# Shaping a minibinder against a bacterial enoyl-CoA hydratase

The target was a bacterial enoyl-CoA hydratase, possibly a single domain of it, and the starting design was an 89-residue minibinder.

Target sequence: MPAAKLGLGYGYGGVQQLVGLVGSAWASEILFSARRLSHDEALAIGLVNRVVPVADLEATVKELAGTIAANAPLTVTACKAAIREARKDPAQRDLERVSRLVEACFRSEDYKEGQAAFMAKRPARFQGR

Starting binder sequence: DDYDKDDDKGSVKNGLTSDDTIGILYAYPNKGGTVRNNFLIVPLGATEEEIDERIKKAKEKAKEEEEKEPEKDLQELLISLLEELAEKQ

Predicted starting complex, target first:
Amino acid sequence: MPAAKLGLGYGYGGVQQLVGLVGSAWASEILFSARRLSHDEALAIGLVNRVVPVADLEATVKELAGTIAANAPLTVTACKAAIREARKDPAQRDLERVSRLVEACFRSEDYKEGQAAFMAKRPARFQGR
Amino acid sequence: DDYDKDDDKGSVKNGLTSDDTIGILYAYPNKGGTVRNNFLIVPLGATEEEIDERIKKAKEKAKEEEEKEPEKDLQELLISLLEELAEKQ
Repeated sequence: MPAAKLGLGYGYGGVQQLVGLVGSAWASEILFSARRLSHDEALAIGLVNRVVPVADLEATVKELAGTIAANAPLTVTACKAAIREARKDPAQRDLERVSRLVEACFRSEDYKEGQAAFMAKRPARFQGR
Repeated sequence: DDYDKDDDKGSVKNGLTSDDTIGILYAYPNKGGTVRNNFLIVPLGATEEEIDERIKKAKEKAKEEEEKEPEKDLQELLISLLEELAEKQ
């Protein structure tokens, strides 16, 4: 049950994250009205990444997970960390950690493998190191 | 009217977990505008077999959670997850 219909308040952290996803205008409408969004509306405003027929849902998820899992793990880790920090207020960001994670990518065996695979025109085989 | 369009559609949201995993929420429609969700969590570098096994586990967990928690619509589910993830930072 939406909090506005119960007289409850949302925590700031969740509100901050919602504003980061959809902007303050859509966050306001969602939170103030407590109305349901259709899946197509959620897609249009950026609340979700994809809307697909139910019959395709599991296959879509498996394909996405497989695509991400095939990429360099240290790179995905660094990207996730950077995205998480970018959603915070500037004063609360840990950009030194993000820099360390990016540096680890540059020094990794996976970076060497990525370059070698590119030159050899073959798929890269990443090991997370 | 527009609510009837959601009966056959599901939603996918990525990026909900820690830096060293792949976290994908996928939500099925329920009657009355609530959703039923599975939450796939796999390690980075996971094999296809491991992804299949984790999808099976996500289904089992979704059935267990459905019995214990009140049903939520899609935005309510996502707000709850975002609040939870913000607290675990």

Every structure and outcome described here was computed, and none was measured.

The binder's first strand paired with the target strand running from Asn49 to Val52. Its second strand and second helix covered the target helix bearing Leu57, Val61 and Lys62. The loop between those binder strands reached the target's Lys80 and Arg84, while the third helix lay against the target's Gln17, Leu18 and Leu21.

All substitutions were in the binder. Each variant was made from, and compared with, the current lead, initially the starting design.

## 1. Position 12

The first variant had isoleucine in place of Val12, a first-strand residue that formed backbone hydrogen bonds with the target's Asn49 and Arg50 and rested against Arg50 and Val61.

Predicted affinity increased, and this became the current lead. Ile12 kept those contacts and also reached the target's Leu57 and Thr60. Its extra carbon probably filled spare room while preserving the branched shape that suits a strand.

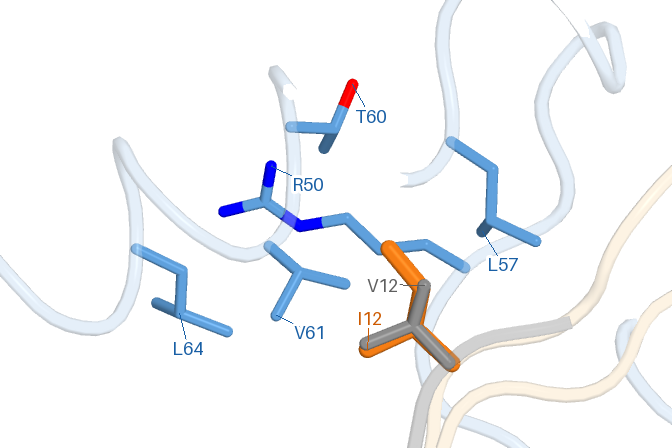
Isoleucine (orange) in place of Val12 (gray), with target Arg50, Leu57, Thr60, Val61 and Leu64 in blue. The close-ups each come from a single predicted structure, whose polar contacts are dashed; the text follows the consensus of the predictions, so the two can differ.

## 2. Positions 18 and 82

Lysine went in place of Ser18, whose loop backbone bonded to the target's Lys80, and phenylalanine in place of Leu82, which lay against the target's Gln17, Leu18 and Leu21.

The variant ranked far worse and was discarded. No reliable binding arrangement emerged. A lysine near the target's positive Lys80 and Arg84 could have been repelled, but the pair left the cause unresolved.

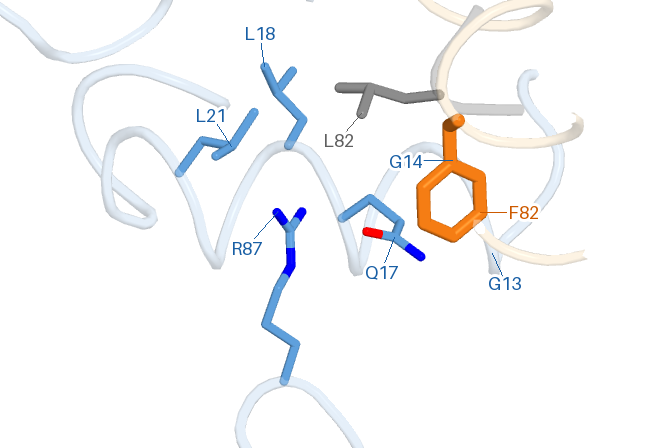
Phenylalanine in place of Leu82, overlaid on the earlier pose near target Gln17, Leu18 and Leu21.

## 3. Position 18

This variant carried only phenylalanine in place of Ser18, the loop residue bonded through its backbone to the target's Lys80.

The predicted loss was large, and the lead stood. The complex could not be modelled with confidence. The loop, as it was built in this lead, may have been unable to accommodate a bulky ring.

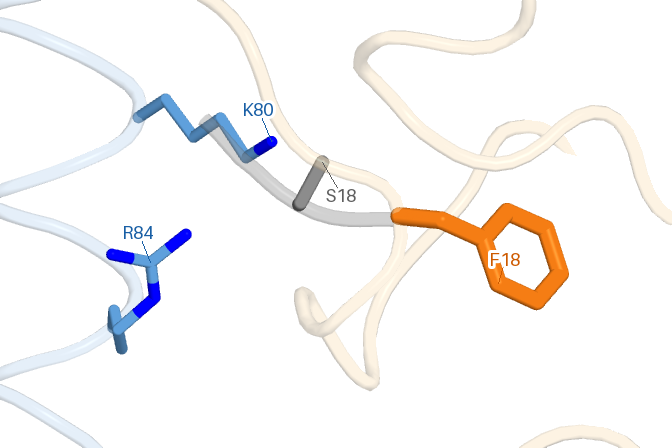
Phenylalanine in place of Ser18, near target Lys80 and Arg84.

## 4. Positions 3 and 59

Alanine went in place of Tyr3, which had no consistent target contact, and serine in place of Lys59, a second-helix residue salt-bridged to the target's Glu58.

Predicted affinity was lower, so neither was kept. Ser59 hydrogen-bonded to Glu58, and Ala3 made no lasting contact. Giving up the charge pair may have mattered, though an effect of losing the tyrosine could not be excluded.

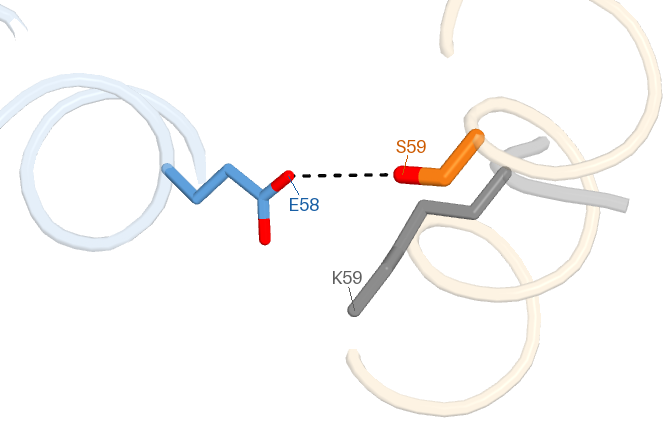
Serine in place of Lys59, beside target Glu58.

## 5. Positions 18 and 26

Lysine in place of Ser18, at the loop's contact with target Lys80, was combined with phenylalanine in place of Tyr26, a second-strand residue resting on the target's Leu57 and Val61.

The modelled interface deteriorated sharply, and both were dropped. Again the binder's placement was uncertain. Lys18 was shared with variant 2, making it the likelier cause, although it was never tested alone.

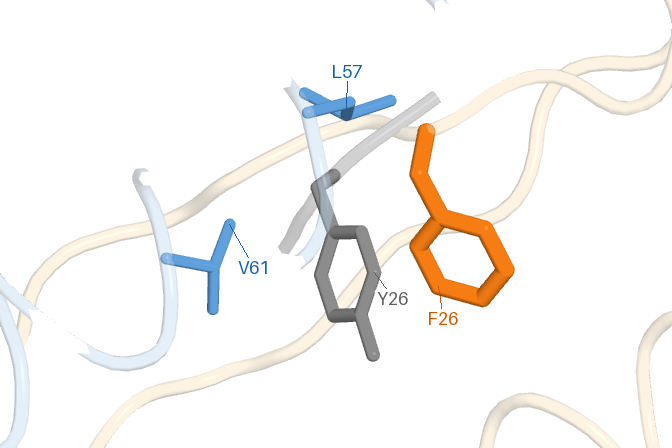
Phenylalanine in place of Tyr26, overlaid on the earlier pose beside target Leu57 and Val61.

## 6. Positions 46 and 86

Phenylalanine went in place of Ala46, a loop residue that grazed the target's Ala69, and glutamate in place of Ala86, which sat against the target's Gly13 from the third helix.

Predicted affinity fell steeply, and the lead was retained. Phe46 rested on Ala69, and Glu86 bonded to the target's Gln17 and Arg87, but binder Asp19 lost its links to target Thr77 and Arg97. Either larger side chain may have disturbed the fit; the contacts did not explain so large a drop.

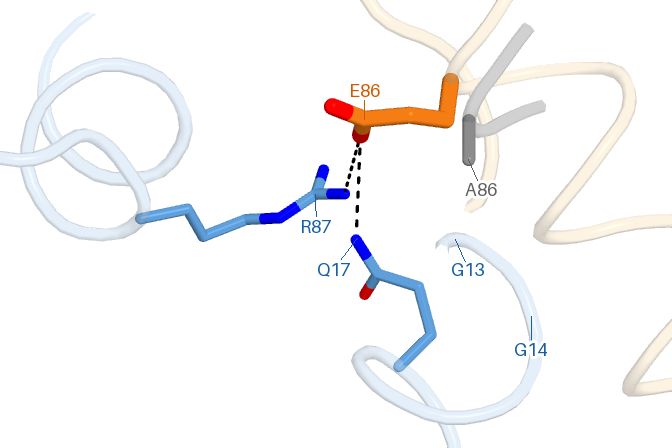
Glutamate in place of Ala86, near target Gly13, Gln17 and Arg87.

## 7. Position 24

Proline was put in place of Ile24, which extended from the second strand onto the target's Val61, Leu64 and Ala65.

This ranked far worse and was set aside, with no dependable model of the complex. Proline lacks a backbone NH and restricts the chain, so it probably disrupted the strand as well as removing hydrophobic packing.

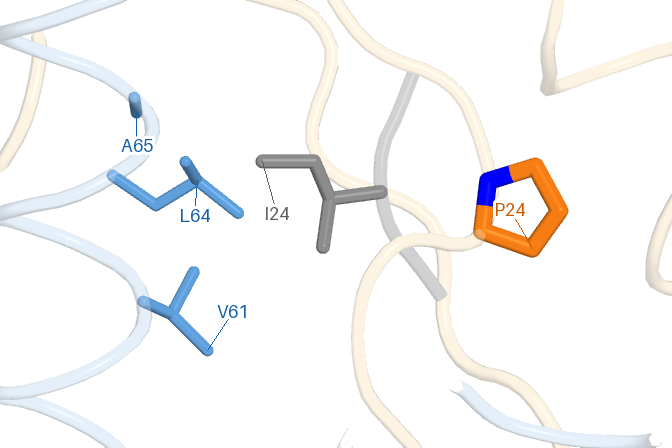
Proline in place of Ile24, facing target Val61, Leu64 and Ala65.

## 8. Positions 55 and 82

Leucine in place of Ile55, which touched the target's Glu58 and Lys62, accompanied phenylalanine in place of Leu82, which touched the target's Gln17, Leu18 and Leu21.

Predicted affinity was essentially unchanged, and the lead stayed. Leu55 retained only Lys62, while Phe82 added the target's Leu47. The ring appeared tolerable here, which pointed further toward Lys18 as the problem in variant 2.

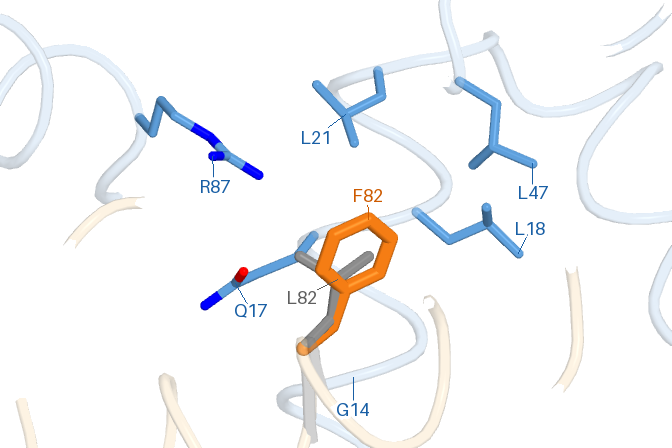
Phenylalanine in place of Leu82, among target Gln17, Leu18, Leu21 and Leu47.

## 9. Positions 48 and 52

Aspartate went in place of Glu48 and glutamate in place of Asp52. Both original second-helix residues formed salt bridges with the target's Lys62.

The exchange brought a predicted loss and was not kept. Glu52 maintained its bridge, but the shorter Asp48 no longer engaged the target. Net charge was conserved, suggesting that side-chain reach or placement mattered.

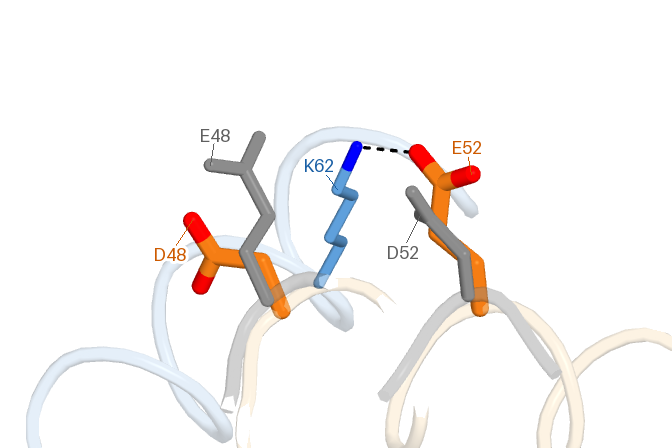
Aspartate in place of Glu48 and glutamate in place of Asp52, around target Lys62.

## 10. Positions 13 and 78

Valine went in place of Lys13, a first-strand residue that only brushed the target's Leu21 and Gly46 to Asn49. Isoleucine went in place of Leu78, which met the target's Leu47 from the third helix.

The modelled interface improved, and both entered the current lead. Val13 settled against the target's Val48, and Ile78 kept Leu47. A compact, strand-favoring side chain plausibly suited this nonpolar patch, though neither substitution was isolated. In the loop, binder Asp19 gained a backbone bond to target Lys80 as Ser18 lost its own.

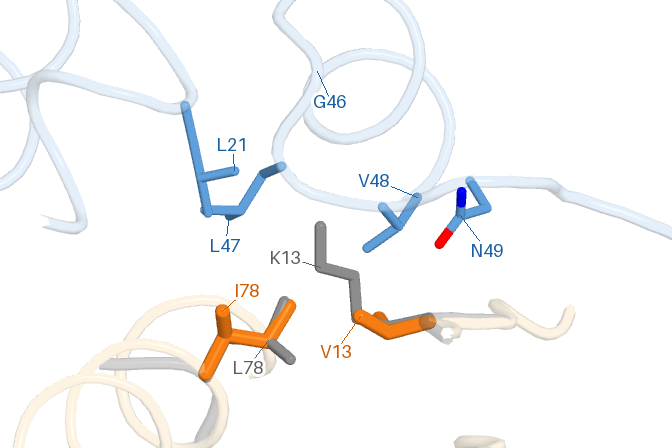
Valine in place of Lys13 and isoleucine in place of Leu78, near target Leu21, Leu47 and Val48.

## 11. Positions 29 and 82

Glutamine in place of Pro29, which rested on the target's Val54, was paired with phenylalanine in place of Leu82, over the target's Gln17, Leu18 and Leu21.

Predicted affinity decreased, so the lead held. Gln29 left Val54, Phe82 lost Leu18, and binder Gly32 lost its backbone bond to target Arg36. Given variant 8, removing the rigid proline was the likelier cause.

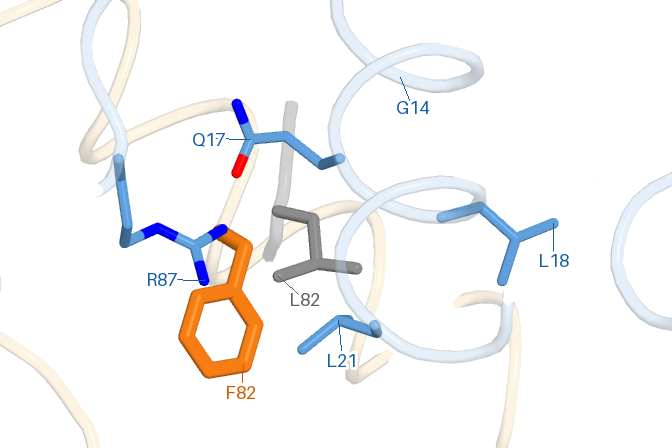
Phenylalanine in place of Leu82, near target Gln17, Leu18 and Leu21.

## 12. Positions 74 and 83

In the third helix, phenylalanine went in place of Leu74, which contacted the target's His39 and Val48, and aspartate in place of Glu83, which lay on the target's Gly14.

The variant ranked worse and went no further. Asp83 added a hydrogen bond to the Gly14 backbone, but Phe74 only skimmed the target's Ala42 and Val48. The rigid ring may have fitted less well than leucine.

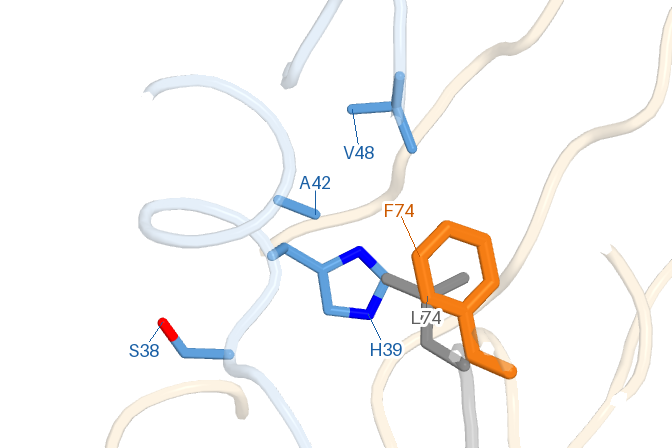
Phenylalanine in place of Leu74, near target His39, Ala42 and Val48.

## 13. Positions 55 and 73

Tyrosine went in place of both Ile55, which touched the target's Glu58 and Lys62, and Asp73, a loop residue salt-bridged to the target's Arg36.

Predicted affinity was lower, and both were discarded. Tyr55 added the target's Val61, while Tyr73 spread over its Pro2, Arg35 and Arg36. The broader packing perhaps failed to repay the lost salt bridge.

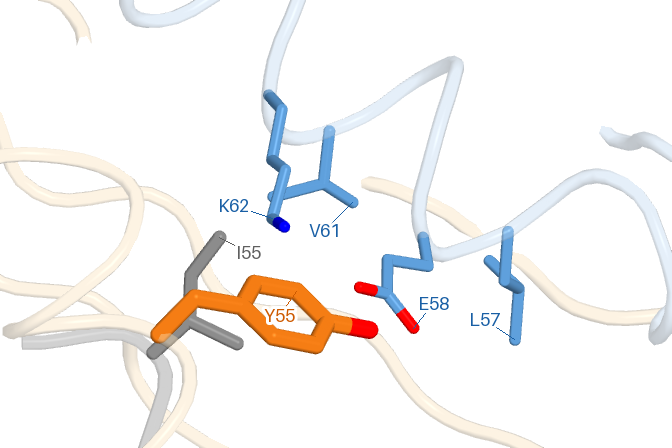
Tyrosine in place of Ile55, beside target Glu58, Val61 and Lys62.

## 14. Position 27

Tyrosine was introduced in place of Ala27, a second-strand residue in marginal contact with the target's His39 and Leu57.

A predicted loss followed, leaving the lead intact. The ring gained no firmer contact, and binder Leu74 lost its packing on target Val48. Crowding within the binder was possible, but the contacts gave no clear explanation.

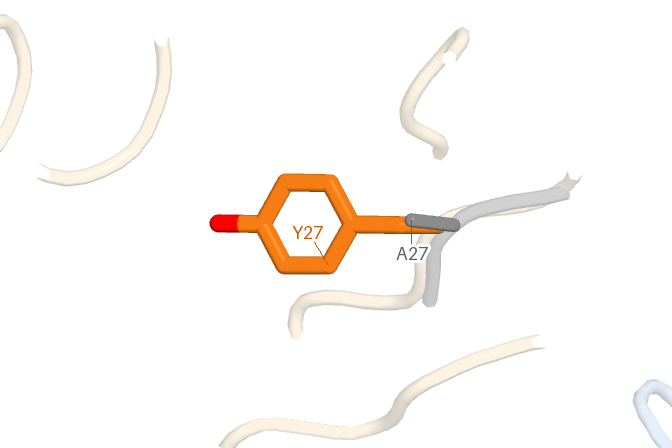
Tyrosine in place of Ala27, with no target residue close enough to be shown.

## 15. Position 10

Methionine went in place of Gly10, whose backbone paired with the target's Val52.

The variant ranked about level with the lead and was not adopted. Met10 bonded to the target's Asn49 and Arg50 and lay on Arg50, Val61 and Leu64, much as Ile12 had. The strand apparently slipped by two residues, offsetting the new packing with lost bonds from binder Asp8 to target Val54 and binder Lys9 to target Asp40.

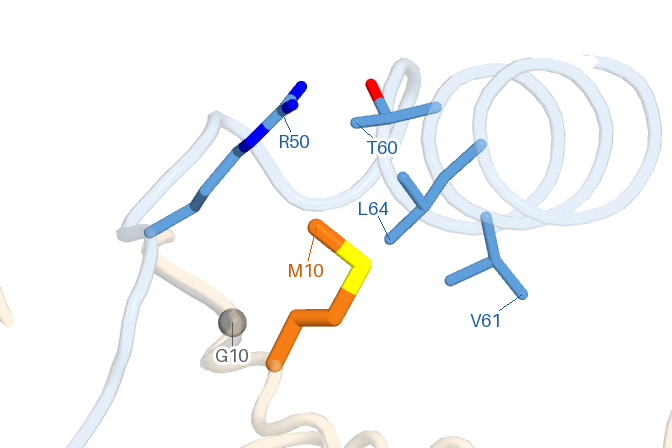
Methionine in place of Gly10, with the earlier binder overlaid on the new pose, near target Arg50, Val61 and Leu64.

## 16. Positions 8 and 55

Leucine went in place of Asp8, backbone-bonded to the target's Val54, and valine in place of Ile55, against the target's Glu58 and Lys62.

Predicted affinity held steady, and the lead was unchanged. Both positions kept their contacts, as might be expected of a backbone bond and a conservative substitution. Binder Glu48 lost its bridge to Lys62, so that bridge alone probably did not explain variant 9.

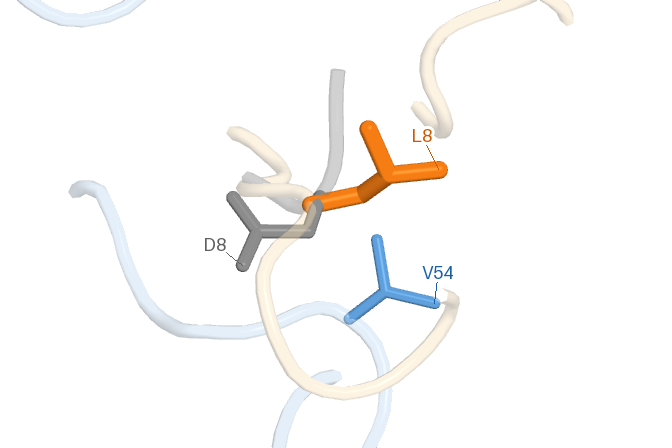
Leucine in place of Asp8, beside target Val54.

## 17. Positions 14 and 18

Leucine went in place of Asn14, which bonded through its backbone to the target's Asn49 and touched Leu64. Phenylalanine went in place of Ser18, which in this lead rested on the target's Arg84.

The pair gave a predicted gain and became the current lead. Leu14 kept its contacts and added packing on Asn49. The backbones of Phe18 and binder Gly15 bonded to target Arg84 and Arg87 respectively, and binder Asp20 formed salt bridges with target Arg84 and Arg97.

Phe18 had ranked far worse in variant 3. Leu14, or the substitutions from variant 10, may have let the loop rearrange to accommodate it, so neither new residue could be credited alone.

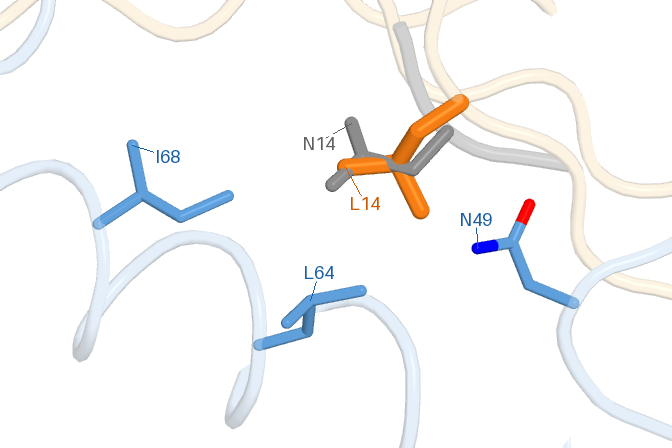
Leucine in place of Asn14, near target Asn49, Leu64 and Ile68.

## 18. Positions 14 and 17

Lysine went in place of Leu14, which contacted the target's Asn49 and Leu64, and valine in place of Thr17, whose backbone and side chain both bonded to the target's Lys80.

The modelled interface deteriorated, and neither was kept. Lys14 lost Leu64 and the backbone bond to Asn49, while Val17 merely rested against Lys80. Binder Asp20 also lost its bridge to target Arg97. Either the added charge or the missing hydroxyl could have unsettled the loop.

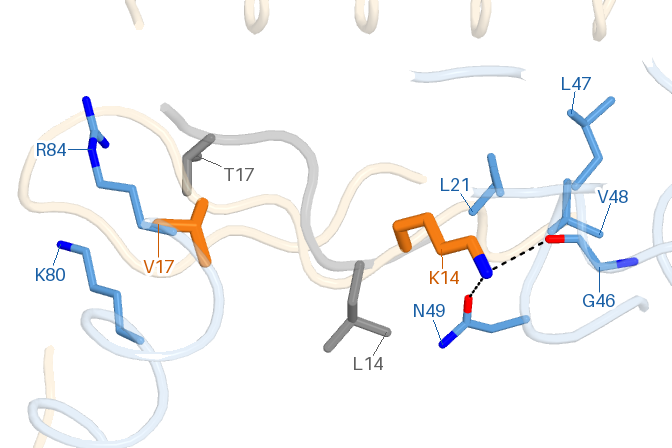
Lysine in place of Leu14 and valine in place of Thr17, near target Asn49, Lys80 and Arg84.

## The final design and what the target favors

Variant 17 was the best overall, ranking far better than the start with a confidently predicted interface. It carried Ile12, Val13, Leu14, Phe18 and Ile78.

Final binder sequence: DDYDKDDDKGSIVLGLTFDDTIGILYAYPNKGGTVRNNFLIVPLGATEEEIDERIKKAKEKAKEEEEKEPEKDLQELIISLLEELAEKQ

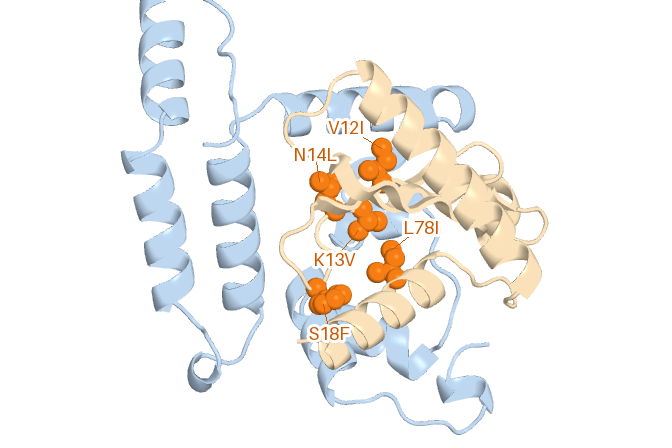
The final complex, with the target pale blue, the binder pale orange and the substituted side chains as orange spheres.

The predictions favored a binder strand paired with target Asn49 to Val52 and carrying aliphatic side chains: Ile12 toward target Leu57 and Val61, Val13 on target Val48, and Leu14 just beyond on target Leu64. Binder Ile24 and Tyr26 extended this hydrophobic cover, while Leu74, Ile78 and Leu82 anchored the third helix.

At charged target sites, they favored complementary partners: Thr17 and loop backbone oxygens for Lys80, Asp20 for Arg84 and Arg97, acidic residues for Lys62, Lys59 for Glu58, and Asp73 for Arg36. Most of these preferences were inferred from paired substitutions, and Phe18 was favored only alongside other changes.

The predictions argued against proline at binder position 24, tyrosine at 27 and probably lysine at 18. They also discouraged replacing Pro29, enlarging Leu74, or enlarging Ala46 and Ala86 together. Added bulk was best placed where it filled a nonpolar gap and left the strand pairing intact.